Changing a nanobody against ferrous iron transport protein A

The target is ferrous iron transport protein A (FeoA) from Bacillota, a small component of a bacterial iron uptake system.

Target sequence: MEGNLDREPETATLSDLRLGQTGVMRSVNATGMVRNRLLDLGFLPGTRVTAVRRAPLGDPTAYRVRGAVLALRHEDASRVIAEPIPDLHMEAKQC

The site combines an acidic stretch near the target's N-terminus with neighbouring loops, strands and short helices. The binder is a 121-residue nanobody, numbered sequentially rather than by an antibody scheme.

Starting design: EVQLVESGGGLVQAGGSLRLSCAASGRTSGINYMGWFRQAPGKERTFVARIYTYVPLTYYADSVKGRFTISRDNAKNTVYLQMNSLKPEDTAIYYCAAKVPSPYYPNRYYWGQGTQVTVSS

A model of the two together, with the target as the first chain:
Amino acid sequence: MEGNLDREPETATLSDLRLGQTGVMRSVNATGMVRNRLLDLGFLPGTRVTAVRRAPLGDPTAYRVRGAVLALRHEDASRVIAEPIPDLHMEAKQC
Amino acid sequence: EVQLVESGGGLVQAGGSLRLSCAASGRTSGINYMGWFRQAPGKERTFVARIYTYVPLTYYADSVKGRFTISRDNAKNTVYLQMNSLKPEDTAIYYCAAKVPSPYYPNRYYWGQGTQVTVSS
């Protein structure tokens, strides 16, 4: 049984996380002041980031990173490259 | 409101090389990454390669790893696909794609018109 090996990889940014989903931050796809601000806020490689809440109008989204909750607009969240953590906790939370 | 124009396609013998180019214009500052897809006759469009705008992160389809190299020139808003060791199976229309994040259309790509690559035996 052979799958389609030419599928686009599911690499995402923070803006692609669903509420409750956690990713591991890989890099900041930005330069200058935007990059420096995101790094100063704690969006560093290897850091776990969870999308926790979205504002009523759908933007910004609140993210939990290093114990803090920070709001990012979609434009900024889309500059933070993160890989979703596999769905281990979803199986453990079946009720 | 991003326009993409591919070039560099053509006819080449197996084992040969081609370099595709994709020039982006319009509101290019929002592009997170660009890439290439291809569509062989009678088949669905499939992924080839992706490159991110500001970080040295690339991805390749397994069928092209080691043979194709994606690169970018941000000053020209242009992405290149260097295709080496071409095989008849690489024959397809190659489409440039750009990802511009949107809270309203999060999965939307902008697409170029495509450029034909034909690899003969």

Every structure and binding effect here is computed, not measured. Each variant is built on, and compared with, the working design, the best one so far.

1. Q: Binder Arg50, in CDR2, forms a salt bridge with target Glu8, while Ser102, in CDR3, grazes target His74. What does R50S/S102N do?

A: It is predicted to impair binding, and no reliable pose emerges. Serine lacks arginine's reach and charge, so losing the bridge is a plausible cause.

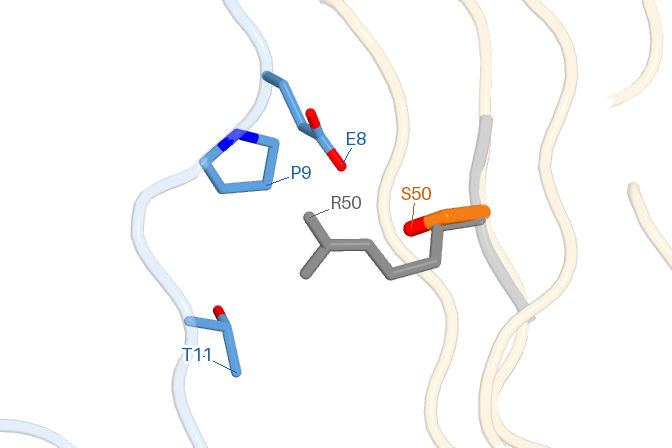
R50S beside target Glu8, Pro9 and Thr11, with the old side chain gray, the new one orange and target residues blue. The close-ups each come from a single predicted structure, whose polar contacts are dashed; only those that persist from model to model count as bonds in the text.

2. Q: Binder Gly30, in CDR1, has no steady target contact, and Ser102 only brushes target His74. How does G30R/S102D fare?

A: It is predicted to improve binding and becomes the working design. Arg30 makes a backbone hydrogen bond with target His74, while Asp102 finds no steady partner. The new bond may anchor CDR1, though neither change is tested alone.

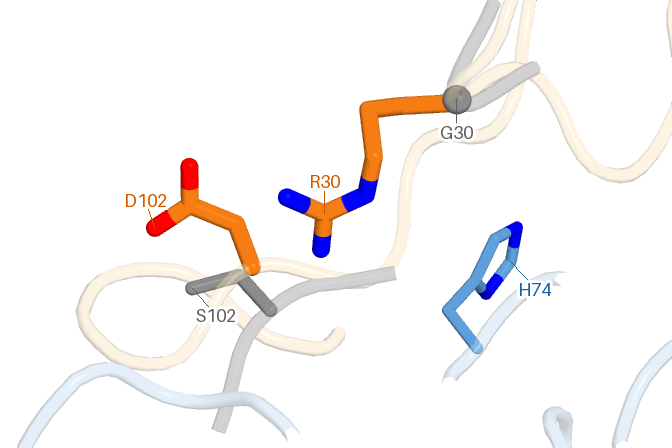
G30R/S102D near target His74.

3. Q: Binder Ile31 skims target His74, and Arg50 lies against target Glu8 and Pro9, pairing with the glutamate. What follows from I31A/R50M?

A: Binding is predicted to be greatly impaired, with no dependable pose. Methionine is long but neutral, so both Arg50 replacements suggest that the charge matters.

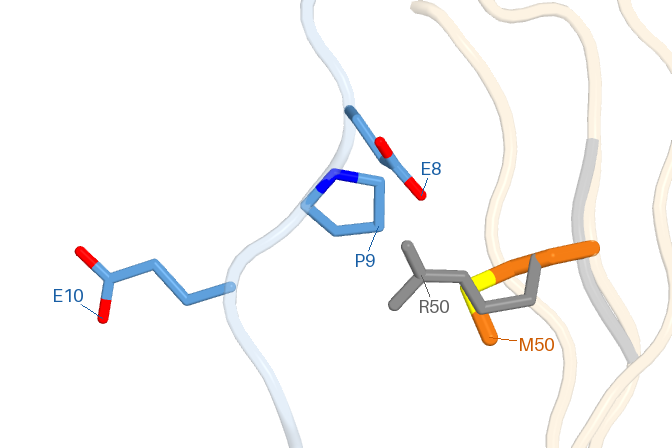
R50M beside target Glu8, Pro9 and Glu10.

4. Q: Binder Tyr33 lightly touches target Glu8 and Asp16. Tyr54, in CDR2, rests on target Glu75, Ser78 and Arg79, with a backbone hydrogen bond to Asn29. What about Y33N/Y54D?

A: The pair is predicted to impair binding severely, leaving the pose uncertain. Aspartate probably cannot cover the ring's footprint, and it would bring negative charge near target Glu75.

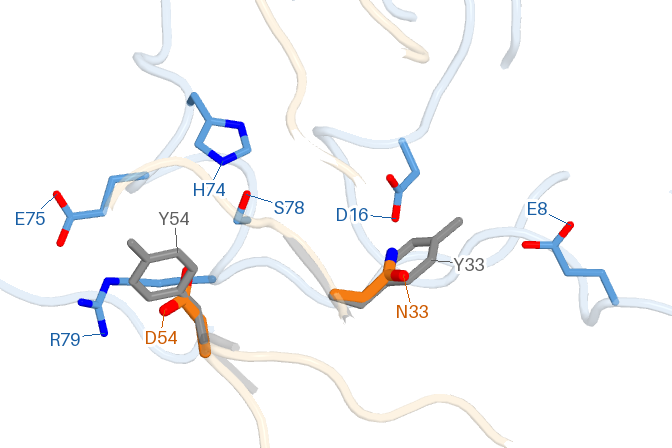
Y33N/Y54D with target Glu8, Asp16, His74, Glu75, Ser78 and Arg79.

5. Q: In CDR3, binder Val100 has no lasting contact and Tyr104 just reaches target Pro56. Does V100S/Y104S matter?

A: It is predicted to improve binding, and both changes carry forward. Neither serine holds a target contact, but binder Arg30 gains a salt bridge to target Asp59, and Arg50 gains hydrogen bonds to the backbone of target Pro9 and Glu10. Smaller, polar side chains may let the binder settle differently.

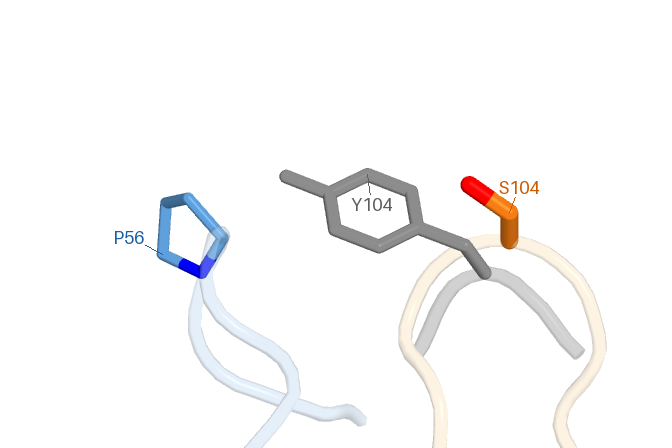
Y104S near target Pro56.

6. Q: Binder Tyr54 covers target Glu75, Ser78 and Arg79, while Tyr109 packs against and hydrogen-bonds to target Glu8. What happens with Y54K/Y109F?

A: Binding is predicted to be heavily impaired, and no trustworthy pose is found. Lysine lacks a flat packing face and phenylalanine lacks the hydroxyl, so either loss could be responsible.

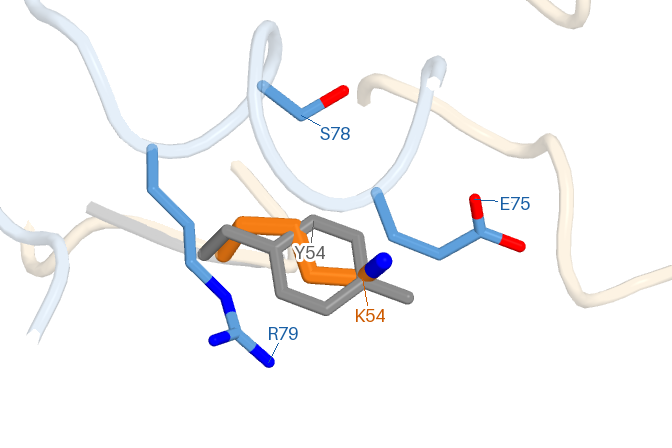
Y54K beside target Glu75, Ser78 and Arg79.

7. Q: In CDR2, binder Val55 touches target Thr13, Asn29, Arg79 and Ile81, and Leu57 also meets that isoleucine. How does V55Y/L57G do?

A: It is predicted to impair binding greatly, with the binder's placement unresolved. Tyrosine may crowd valine's niche, while glycine removes a hydrophobic contact.

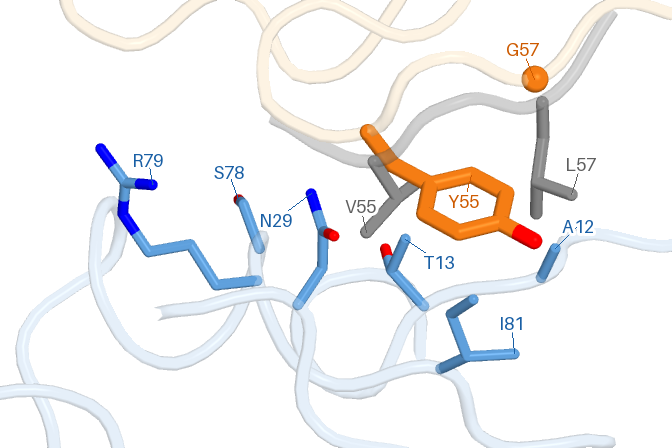
V55Y/L57G with target Ala12, Thr13, Asn29, Ser78, Arg79 and Ile81.

8. Q: Binder Tyr52 lies on target Ala12 and Thr13, hydrogen-bonding to the alanine's backbone, and Tyr59 rests on target Pro9. What comes of Y52W/Y59F?

A: A large impairment of binding is predicted, without a credible pose. Both positions stay aromatic, so ring size or the hydroxyl groups probably matter.

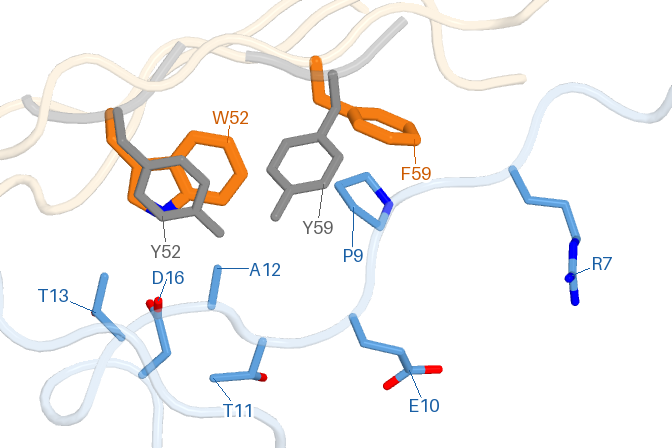
Y52W/Y59F along target Pro9, Ala12, Thr13 and their neighbours.

9. Q: Binder Tyr54 spans target Glu75, Ser78 and Arg79, and Pro56 leans on target Asn29. What is the effect of Y54E/P56N?

A: Binding is predicted to be strongly impaired, and the pose is unclear. Glutamate could in principle pair with target Arg79, but ring packing seems more valuable. Removing proline may also loosen CDR2.

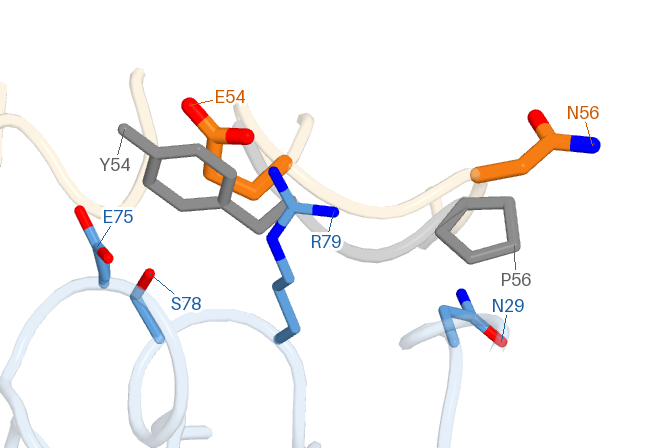
Y54E/P56N near target Asn29, Glu75, Ser78 and Arg79.

10. Q: Binder Arg30 engages target Asp59 and His74, while Asn32 hydrogen-bonds to target Thr13, Ser15, Asp16 and Ser78. Where does R30T/N32Y lead?

A: It is predicted to impair binding severely, and no convincing pose results. Threonine cannot make the salt bridge, and tyrosine is probably too bulky for asparagine's polar niche.

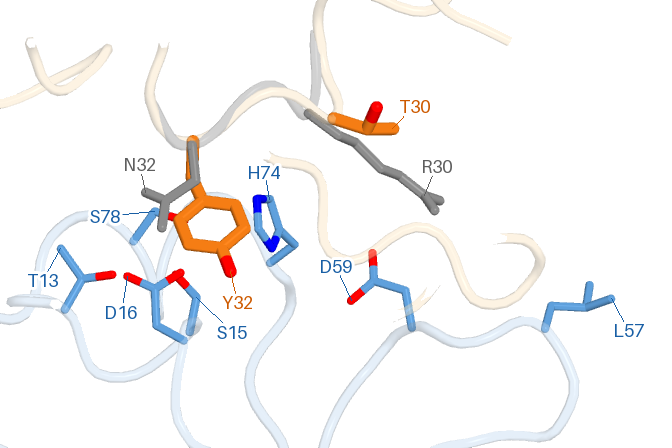
R30T/N32Y with target Thr13, Ser15, Asp16, Asp59, His74 and Ser78.

11. Q: Binder Arg30 links target Asp59 and His74, whereas Asn107, in CDR3, has no steady partner. What does R30S/N107P do?

A: Binding is predicted to be greatly impaired. Neither new residue holds a target contact. Losing arginine's reach and charge would explain both replacements at position 30, although proline could also distort CDR3.

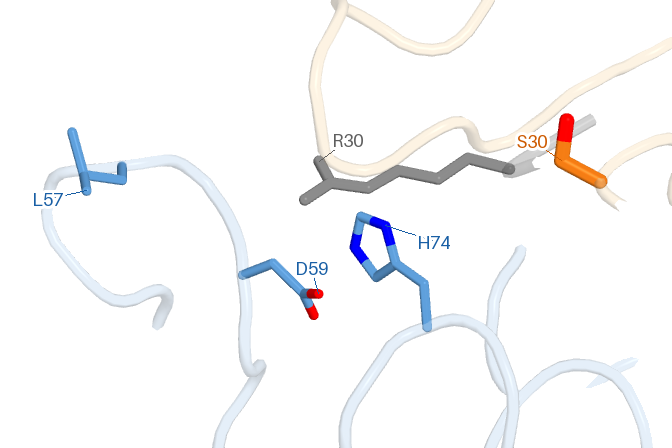
R30S near target Leu57, Asp59 and His74.

12. Q: Binder Tyr33 grazes target Glu8, Thr11 and Asp16, and Lys99, in CDR3, has no lasting contact. How does Y33S/K99R fare?

A: Binding is predicted to improve, making this the working design. Arg99 forms a salt bridge with target Asp16, perhaps using room left by Ser33, which has no steady contact. Binder Arg30 adds a hydrogen bond to target His74, and Pro106 meets target Arg18. These gains apparently outweigh losing binder Arg50's bond to target Glu10 and Val55's contact with target Thr13.

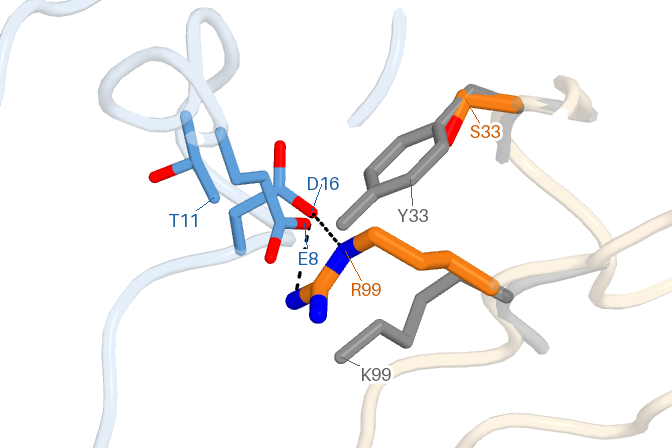
Y33S/K99R with target Glu8, Thr11 and Asp16.

13. Q: Binder Tyr54 sits on target Glu75, Ser78 and Arg79, and Tyr59 on target Pro9 and Ala12. What about Y54Q/Y59E?

A: The pair is predicted to impair binding greatly. Gln54 keeps the backbone bond to target Asn29 but loses Glu75, Glu59 loses target Ala12, and binder Arg30 drops a hydrogen bond to target His74. Acidic, basic and neutral replacements for Tyr54 all point to a need for the ring, though each comes with a second change.

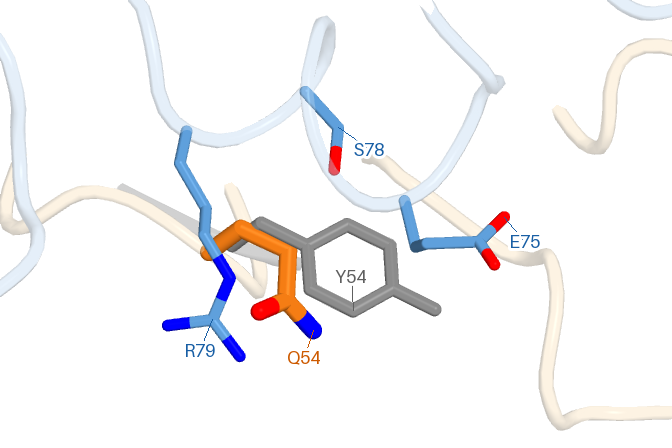
Y54Q beside target Glu75, Ser78 and Arg79.

14. Q: Binder Ser104 brushes target Leu19 and Arg54, while Tyr105 has no steady contact. What follows from S104Y/Y105K?

A: Binding is predicted to be heavily impaired. Tyr104 packs against both target residues and Lys105 finds no partner, while binder Asn32, Phe37 and Phe47 lose contacts with target Thr13, Glu8 and Asp6, respectively. The local contacts do not explain this, but a shifted pose might.

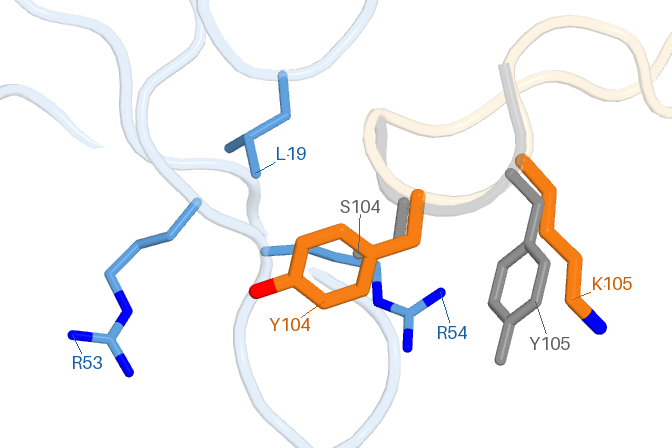
S104Y/Y105K near target Leu19, Arg53 and Arg54.

15. Q: Binder Tyr59 lies against target Pro9 and Ala12, and Pro106 against target Arg18. What happens with Y59W/P106A?

A: This is predicted to impair binding severely. Trp59 keeps only target Pro9, and Ala106 scarcely reaches target Arg18. Despite some new packing elsewhere, binder Arg30 loses its salt bridge and a hydrogen bond, and Asn32 its bond to target Thr13. A larger ring or looser CDR3 may displace the binder.

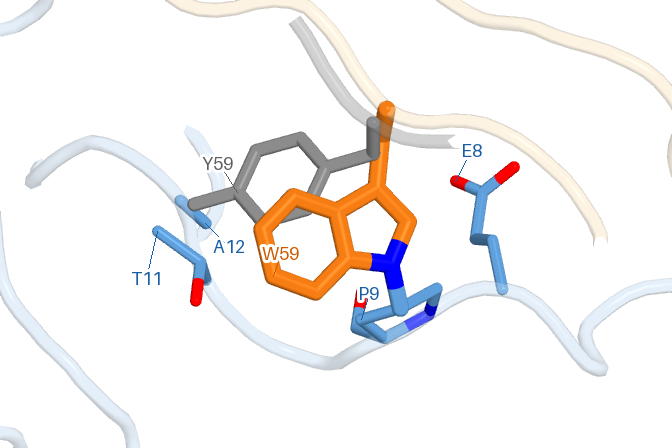
Y59W with target Glu8, Pro9, Thr11 and Ala12.

16. Q: Binder Pro56 now only skims target Asn29, and Ser104 grazes target Leu19 and Arg54. What does P56D/S104Y do?

A: Binding is predicted to stay about the same, so the working design stands. Asp56 remains marginal, and Tyr104 again packs on both target residues without evident benefit. This hints that Y105K causes the impairment in variant 14.

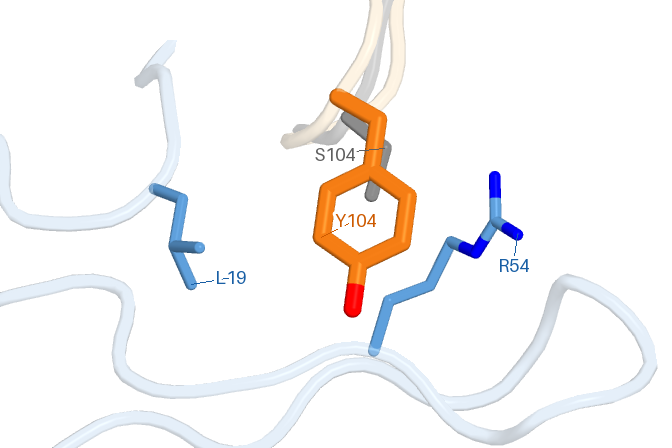
S104Y beside target Leu19 and Arg54.

The best design is variant 12, carrying G30R/Y33S/K99R/V100S/S102D/Y104S. It is predicted to bind far better than the start, with a confidently modelled interface.

Final design: EVQLVESGGGLVQAGGSLRLSCAASGRTSRINSMGWFRQAPGKERTFVARIYTYVPLTYYADSVKGRFTISRDNAKNTVYLQMNSLKPEDTAIYYCAARSPDPSYPNRYYWGQGTQVTVSS

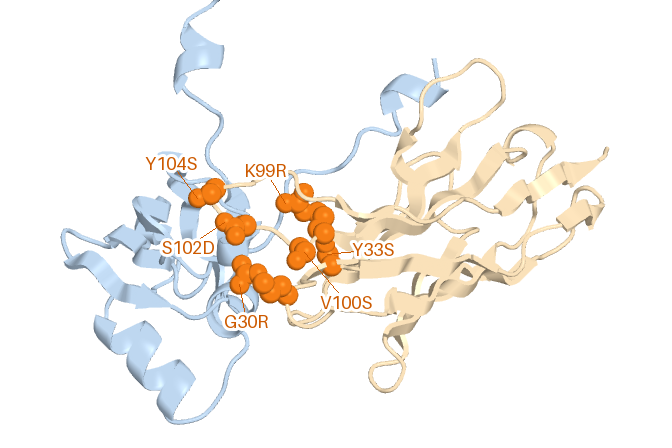
The final complex, with the target pale blue, the binder pale orange and side chains that differ from the start as orange spheres.

What does this target want? The predictions favor binder arginines at 30, 50 and 99, facing target Asp59, Glu8 and Asp16. In the final model, binder Asp102 also pairs with target Arg54, and framework Phe47 lies along the target's N-terminal stretch. They favor a compact, polar Asn32, tyrosines at 52, 54, 59 and 109, and aliphatic side chains at 55 and 57 against target Ile81. Serine is accommodated at binder positions 33, 100 and 104.

The predictions argue against removing the arginines at 30 and 50, trading interface tyrosines even for other aromatics, adding bulk at 32 or 55, and disturbing Tyr105 or Pro106. Because changes come in pairs, each single-position preference remains an inference.